Profilin-2, an actin-binding protein of flowering plants, poses a problem of mixed chemistry. At this site, aromatic and aliphatic side chains lie among charged ones on helices and neighbouring loops, so a binder has to cover greasy surface without stranding polar groups.

Target sequence: MSWQAYVDDHLMCDLEGNPGHHLAAAAILGQDGSVWAQSTAFPQFKPDEINGILTDFNEPGHLAPTGLHLGGAKYMVIQGEPGAVIRGKKGSGGITIKKTGQALVFGIYEEPVTPGQCNMVVERLGDYLLEQGL

Starting antibody Fv: VH: QVQLVQSGAEVKKPGSSVKVSCKASGYSFSSAVFSWVRQAPGQGLEYLGIIFVYTDKTNYNEKFKGRVTITADKSTSTAYMELSSLRSEDTAVYYCAREDKARGSTPQLLGVWGQGTMVTVSS VL: DVVMTQSPLSLPVTLGQPASISCRSSQSLVDPPGNTTLYWFQQRPGQSPRRLIYEASNRDSGVPDRFSGSGSGTDFTLKISRVEAEDVGVYYCMQFETSSLTFGQGTKLEIK

Here is the predicted structure of the unmutated complex.
Amino acid sequence: MSWQAYVDDHLMCDLEGNPGHHLAAAAILGQDGSVWAQSTAFPQFKPDEINGILTDFNEPGHLAPTGLHLGGAKYMVIQGEPGAVIRGKKGSGGITIKKTGQALVFGIYEEPVTPGQCNMVVERLGDYLLEQGL
Amino acid sequence: QVQLVQSGAEVKKPGSSVKVSCKASGYSFSSAVFSWVRQAPGQGLEYLGIIFVYTDKTNYNEKFKGRVTITADKSTSTAYMELSSLRSEDTAVYYCAREDKARGSTPQLLGVWGQGTMVTVSS
Amino acid sequence: DVVMTQSPLSLPVTLGQPASISCRSSQSLVDPPGNTTLYWFQQRPGQSPRRLIYEASNRDSGVPDRFSGSGSGTDFTLKISRVEAEDVGVYYCMQFETSSLTFGQGTKLEIK
């Protein structure tokens, strides 16, 4: 099964209880910052942005003072799961990043999609990948 | 170890349906991915479809779309494949197969196979 | 649609001699992480298929080292360095670069 199918079918899917609504953007990256798959609208990002995210996974709280930067956007870091999930807010939208053994799973949402809906689909795929040894 | 035990042979009339079961034992049914493959007598292997148990999402071979339905029942650790509007050319051995754990960054589909279920379609 | 083409379709081999099976795909099987999504299966008479080779060149657990896979991109080869009687059966290549799996036609290996 291709990595693009995970993005298209398991991240950019219709959200539970909200047919016709989906994440604004999604991607799966290798932990070296390489793109394994991404949605059309996923922002171009810089290596320093990925390095900052990885550092926060290793040292929880690293991004809180300066914010989470991705694709030139800045997110306020909110309650995540140390070493496993980083969550951020920007206006009425936000981001969820789930670390697996081999990858980083990204979901970006905007209203009317809620933080909980974004967390559900991103973390569900991440947990599945971890179970498979990925 | 993961083992896949399929339901027994079936003889069906044209126009009817068959539902083949595949009971999984071992770990992690809720994270499992099952594929269904068939083999007509003396012929090669033909993919039917796949199910991701954790989301119930399926993908079907276009040749069978509209006639094949793949499901999973977490409470019994059993995957199912149902083929409707049977014809004589659907006579085949039907296999379920499951991915085993990834090696590196690649999922490993079809690592564990069931014993096969013979379905004979005849008048 | 990815088309998988095997040759030869029938392969009679003398015991102890090498065997070679070719598989060609209609498009590259390299995925974004850099893995080659090409697999080899063996089906002995009366048995379910068994995976032999994953990612073009890696032997599965329990597969004898006389089996080896090679190739990249679109051209792949399965070799048996010295054929044994237990190697009789049909060999299939398979890909899953797209949303569905595609098998080659199969190569029937027989002892002559």

Residues are numbered sequentially along each chain, not by an antibody scheme. All structures and outcomes are computed, so each shift in binding is a prediction rather than a measurement.

## Design 1: heavy-chain T55L

Heavy-chain T55L, in CDR-H2, gives a poorer predicted binder than the start. Threonine rests against the target's Arg124, while leucine also reaches His10, Leu125 and Tyr128. Heavy-chain Asn59 gains a hydrogen bond to target Asp9, but heavy-chain Tyr54 loses its bond and packing with His10, and heavy-chain Phe52 leaves target Tyr6. The extra nonpolar contact seems to come at its neighbours' expense.

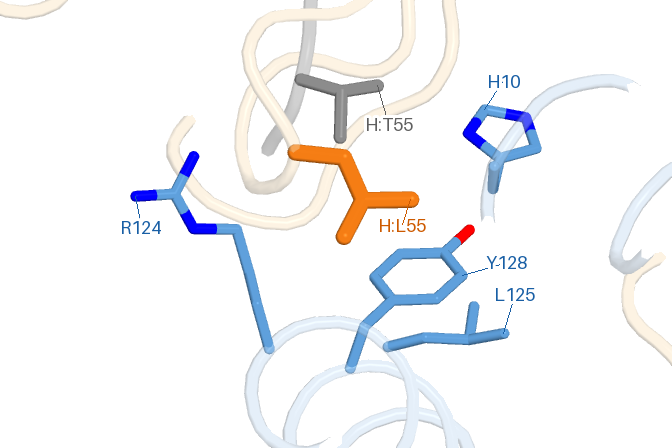
Heavy-chain T55L is shown with the old side chain gray, the new one orange, and target His10, Arg124, Leu125 and Tyr128 blue. The close-ups each come from a single predicted structure, whose polar contacts are dashed; some don't hold up in repeat predictions, and the text doesn't count them.

## Design 2: light-chain P33L

With light-chain P33L in CDR-L1, the design is a far poorer predicted binder. Proline lies against the target's Trp3 and Trp36, and its compact ring is well suited to aromatic faces. The leucine variant cannot be placed reliably, so its contacts are unknown.

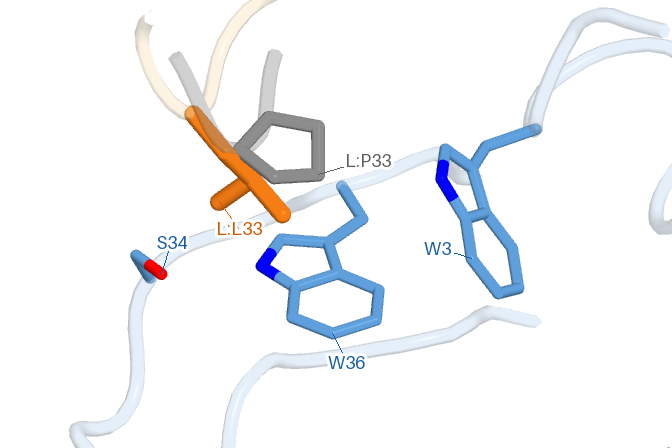
Light-chain P33L is overlaid on the earlier pose beside target Trp3, Ser34 and Trp36.

## Design 3: heavy-chain S105G

The CDR-H3 swap heavy-chain S105G makes a much poorer predicted binder. Serine only grazes target Gln102 and Leu134, and the glycine variant has no dependable pose. Such light contacts do not explain the drop, though glycine may loosen the loop.

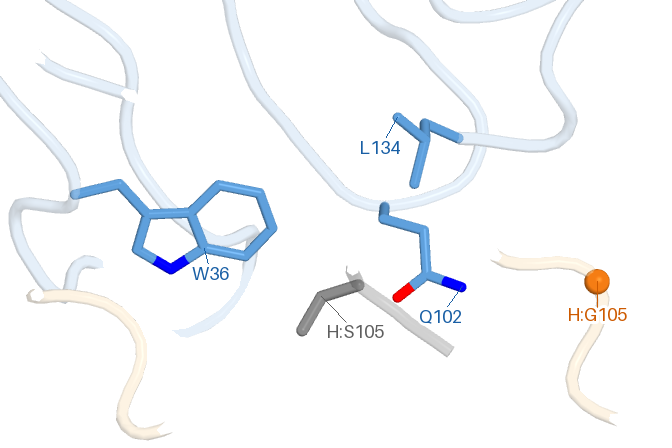
Heavy-chain S105G is laid onto the earlier pose near target Trp36, Gln102 and Leu134.

## Design 4: heavy-chain Y54N

Heavy-chain Y54N, in CDR-H2, is a far poorer predicted binder. Tyrosine hydrogen-bonds to target His10 and nestles against it, Arg124, Leu125 and Tyr128. Asparagine is polar but probably too small to span these helical residues, and the variant's position is uncertain.

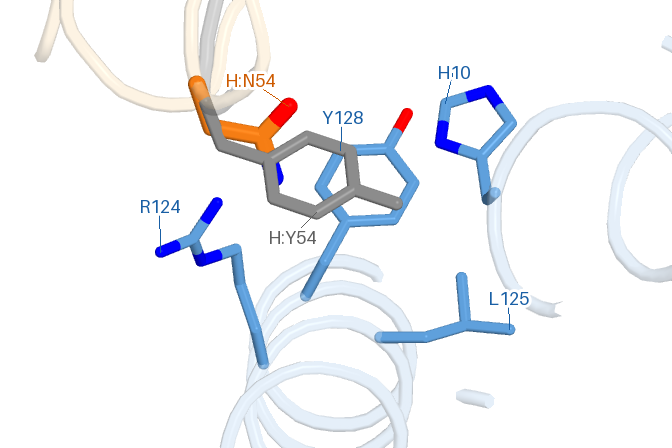
Heavy-chain Y54N appears among target His10, Arg124, Leu125 and Tyr128.

## Design 5: heavy-chain S31H

In CDR-H1, heavy-chain S31H yields a much poorer predicted binder. Serine sits against target Tyr128 and Glu131, and its backbone hydrogen-bonds to Gln132. A rigid ring may fit badly so close to the helix, but there is no trustworthy pose to confirm this.

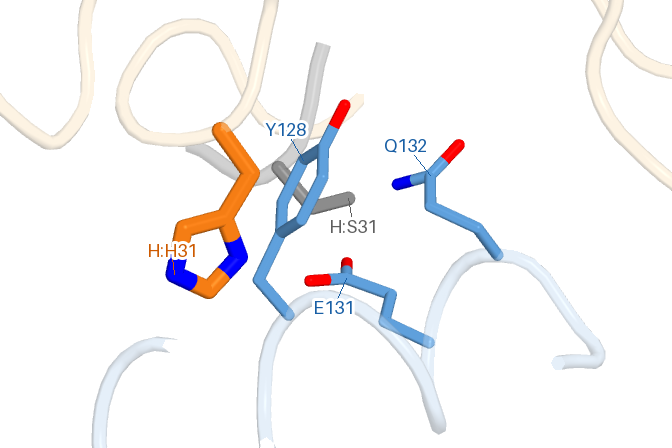
Heavy-chain S31H is drawn with target Tyr128, Glu131 and Gln132.

## Design 6: heavy-chain S31R

Heavy-chain S31R is about as good a predicted binder as the start, which remains the best design so far. Arginine forms a salt bridge with target Glu131 but gives up the Tyr128 contact and the backbone bond to Gln132. The trade appears even, and suggests that size alone is not histidine's problem.

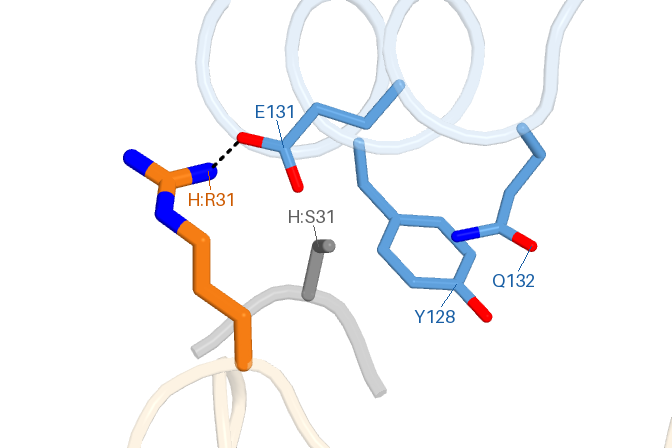
Heavy-chain S31R is shown beside target Tyr128, Glu131 and Gln132.

## Design 7: light-chain P32I

The light-chain swap P32I, in CDR-L1, produces a far poorer predicted binder. Proline leans on Trp36, in a target strand, whereas the isoleucine variant finds no reliable placement. Since both side chains are nonpolar, ring shape or backbone restraint is probably what matters.

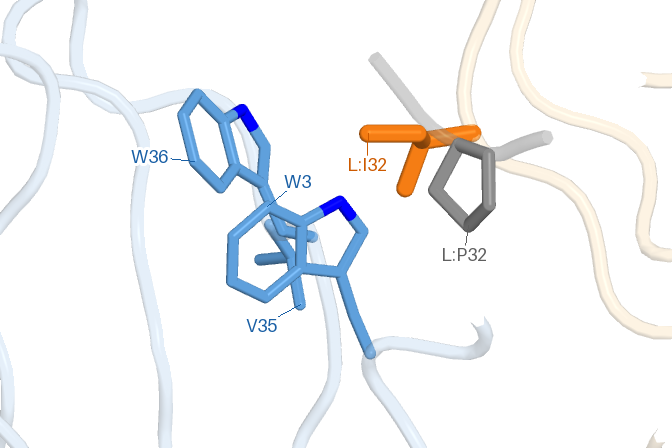
Light-chain P32I appears with target Trp3, Val35 and Trp36.

## Design 8: light-chain E97F

Light-chain E97F, in CDR-L3, is a better predicted binder and becomes the best design so far, on which the next swaps are made. Glutamate and phenylalanine each only brush target Ser2, so the contacts leave the gain unexplained. Removing a charge at the edge of the interface may help.

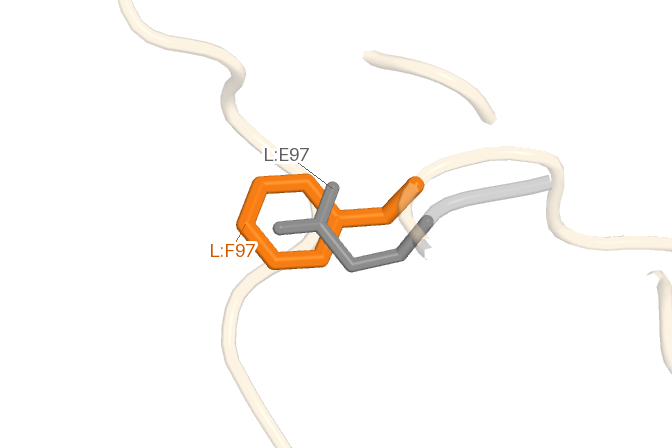
Light-chain E97F is shown with no target residue near enough to draw.

## Design 9: heavy-chain Y54R

Adding heavy-chain Y54R gives a far poorer predicted binder than the best design so far. Here tyrosine hydrogen-bonds to target His10 and touches it, Arg124 and Tyr128; arginine leaves the pose unresolved. Its charge may be unwelcome beside Arg124, but the missing phenolic ring would account for both this result and asparagine's.

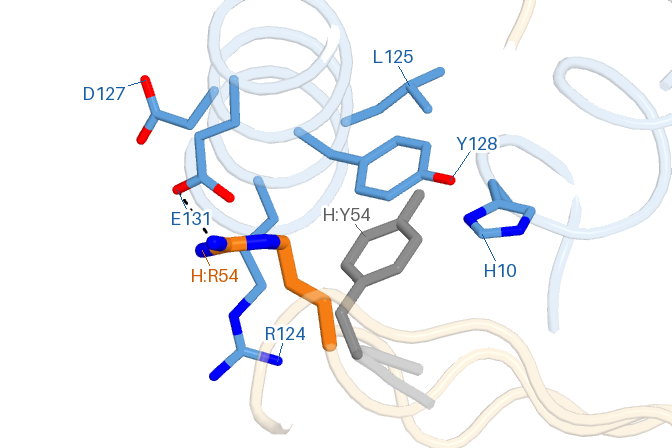
Heavy-chain Y54R is drawn among target His10, Arg124, Leu125, Asp127, Tyr128 and Glu131.

## Design 10: heavy-chain S105R

With heavy-chain S105R, the design is a comparable predicted binder, and the swap is not kept. Serine makes no consistent target contact, while arginine reaches Trp36 and Gln102. Heavy-chain Lys57 also meets target Asp9, and heavy-chain Glu99 hydrogen-bonds to target Tyr128. The cost of ordering a long side chain may offset these additions.

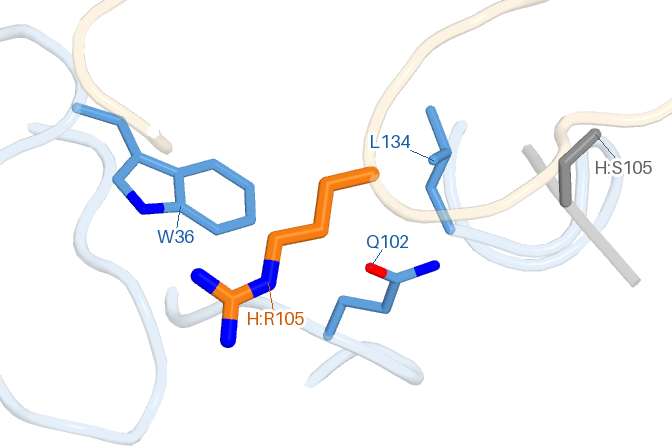
Heavy-chain S105R is shown near target Trp36, Gln102 and Leu134, with the old binder laid onto the new pose.

## Design 11: light-chain P33Y

Light-chain P33Y results in a much poorer predicted binder. Proline still contacts target Trp3 and Trp36 before the swap, and no credible pose emerges afterwards. An aromatic replacement fares like the aliphatic one, which points to proline's compactness or its hold on CDR-L1.

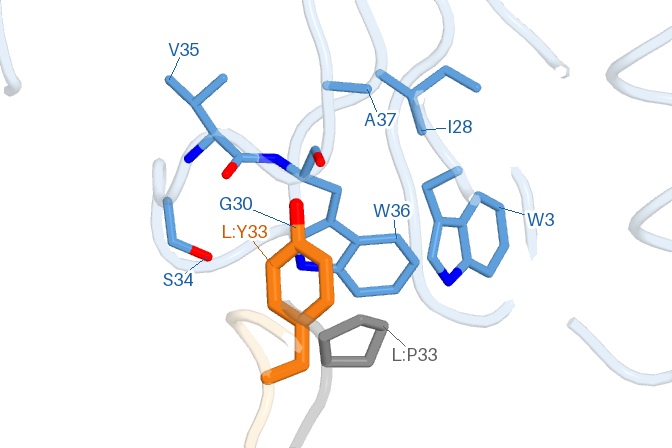
Light-chain P33Y is overlaid on the earlier pose, with target residues including Trp3, Val35 and Trp36.

## Design 12: heavy-chain N59G

Heavy-chain N59G, in CDR-H2, leaves a far poorer predicted binder. Asparagine has no lasting contact with the target, and the variant cannot be positioned with confidence, so contacts offer no explanation. Glycine might weaken the structure supporting the loop.

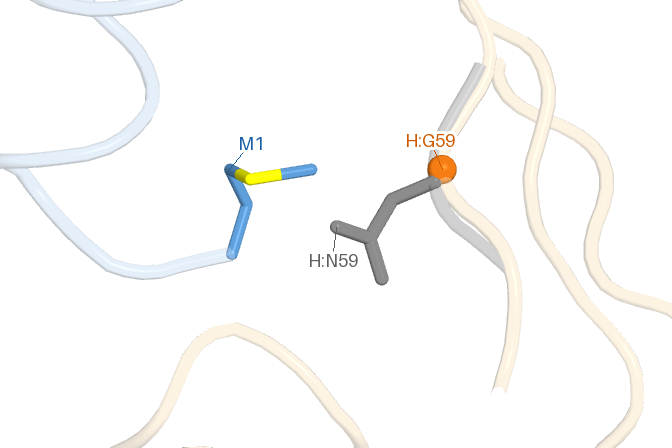
Heavy-chain N59G is laid onto the earlier pose near target Met1.

## Design 13: light-chain S99D

The CDR-L3 swap light-chain S99D makes neither a clearly better nor a poorer predicted binder, and is not carried forward. Serine skims target Ser2 and Ala5. Aspartate hydrogen-bonds to Ser2, and heavy-chain Asn59 gains contact with target Met1. The new bond may only repay the cost of stripping water from a carboxylate.

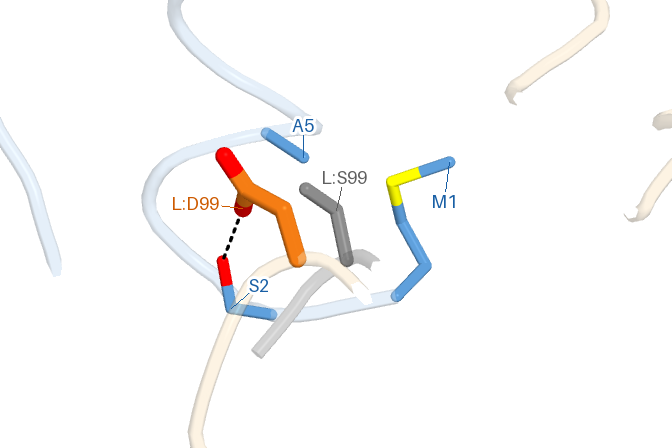
Light-chain S99D appears beside target Met1, Ser2 and Ala5.

## Design 14: heavy-chain P107T

Heavy-chain P107T, in CDR-H3, is a much poorer predicted binder. Proline makes only glancing contact with target Gln132, and the threonine variant's placement is doubtful. That contact seems too slight to explain the loss, so proline may serve mainly to shape the loop.

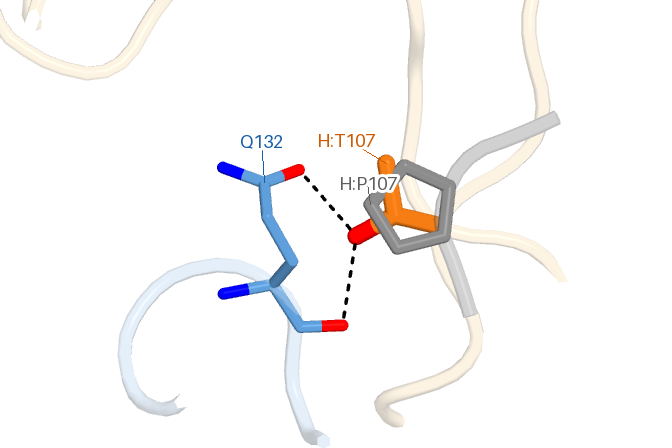
Heavy-chain P107T is drawn with target Gln132.

## Design 15: heavy-chain S31H

Heavy-chain S31H, now made with light-chain Phe97 in place, gives a poorer predicted binder. Histidine keeps serine's packing against target Glu131 but not its hydrogen bond there. Heavy-chain Tyr54 also loses its bond and packing with target His10, which bonds to heavy-chain Thr55 instead. As in design 1, the setback coincides with Tyr54 parting from His10, suggesting that this pairing matters.

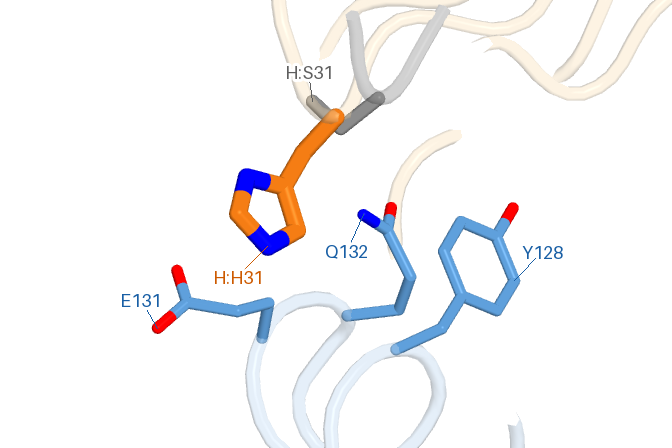
Heavy-chain S31H is shown next to target Tyr128, Glu131 and Gln132.

## Design 16: light-chain F96A

With light-chain F96A in CDR-L3, the design is a better predicted binder, and the swap joins E97F in the best design so far. Phenylalanine presses on target Met1, whereas alanine hardly reaches Met1 or Ser2. However, light-chain Thr37 now meets Met1, and light-chain Phe97 lies against Ser2 and hydrogen-bonds to it through the binder's backbone. Removing bulk appears to let the target's N-terminus settle against the light chain. This seems to outweigh the packing that heavy-chain Phe52 and Tyr54 lose with target Tyr6 and His10, respectively.

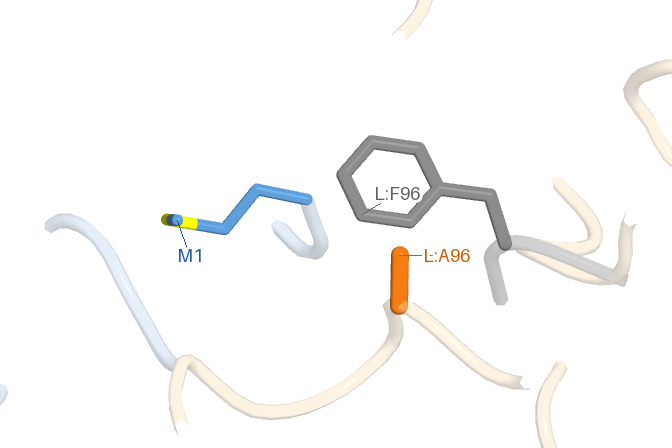
Light-chain F96A appears beside target Met1.

## Design 17: heavy-chain T55R

Heavy-chain T55R makes a far better predicted binder and is kept. Arginine retains threonine's contact with target Arg124 and adds a hydrogen bond to the backbone of His10. Heavy-chain Tyr54 regains packing with target His10 and Leu125, and light-chain Ala96 forms a backbone-to-backbone bond with target Met1. Unlike leucine, arginine has a long, flexible stem ending in hydrogen-bond donors, which plausibly lets it reach the backbone without displacing Tyr54, despite the like charge on Arg124.

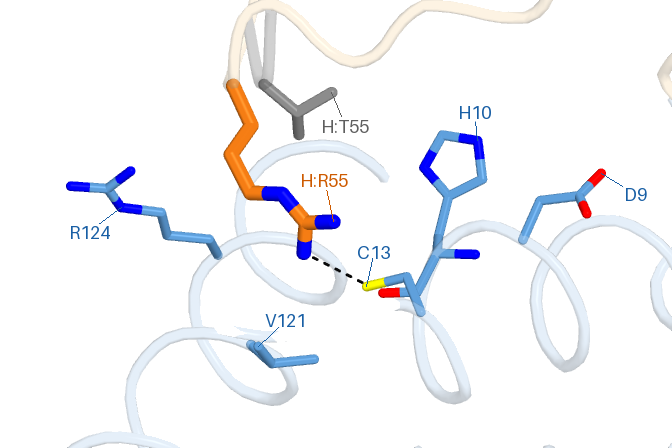
Heavy-chain T55R is drawn among target Asp9, His10, Cys13, Val121 and Arg124.

## What this target wants

The best design overall is design 17, carrying light-chain E97F and F96A with heavy-chain T55R. It is a far better predicted binder than the start, and its interface is modelled with confidence.

Final sequence: VH: QVQLVQSGAEVKKPGSSVKVSCKASGYSFSSAVFSWVRQAPGQGLEYLGIIFVYRDKTNYNEKFKGRVTITADKSTSTAYMELSSLRSEDTAVYYCAREDKARGSTPQLLGVWGQGTMVTVSS VL: DVVMTQSPLSLPVTLGQPASISCRSSQSLVDPPGNTTLYWFQQRPGQSPRRLIYEASNRDSGVPDRFSGSGSGTDFTLKISRVEAEDVGVYYCMQAFTSSLTFGQGTKLEIK

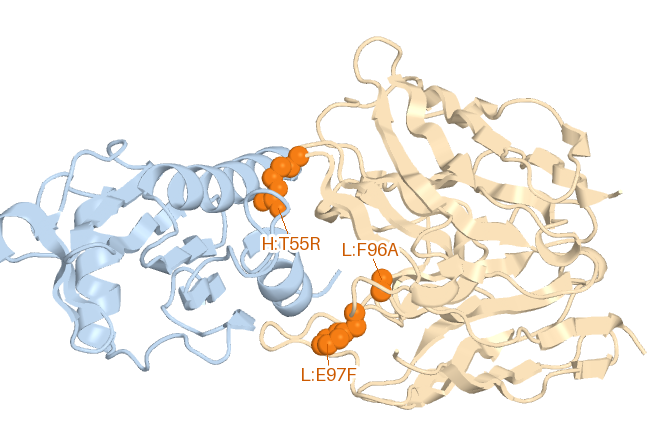
The whole final complex shows the target in pale blue and the binder in pale orange, with side chains that differ from the start as orange spheres.

The predictions favor an aromatic core against the target's helices. Heavy-chain Phe52 covers target Met1, His10 and Tyr128, while heavy-chain Tyr54 spans His10, Arg124, Leu125 and Tyr128 and hydrogen-bonds to His10. Beside them, heavy-chain position 55 does best with a long donor, arginine. At heavy-chain position 31, facing target Glu131 and Gln132, serine and arginine serve about equally, and histidine is disfavored.

On the light chain, the predictions favor Pro32 against target Trp36 and Pro33 against both Trp3 and Trp36. They also prefer a small side chain at light-chain position 96 and phenylalanine over glutamate at 97, where the final design's backbone pairs with the target's N-terminus.

They argue against replacing those prolines or heavy-chain Pro107, introducing glycine at heavy-chain positions 59 or 105, or breaking the bond between heavy-chain Tyr54 and target His10. Added contacts alone do not ensure a better predicted binder, and a residue that scarcely meets the target may still hold its neighbours in place.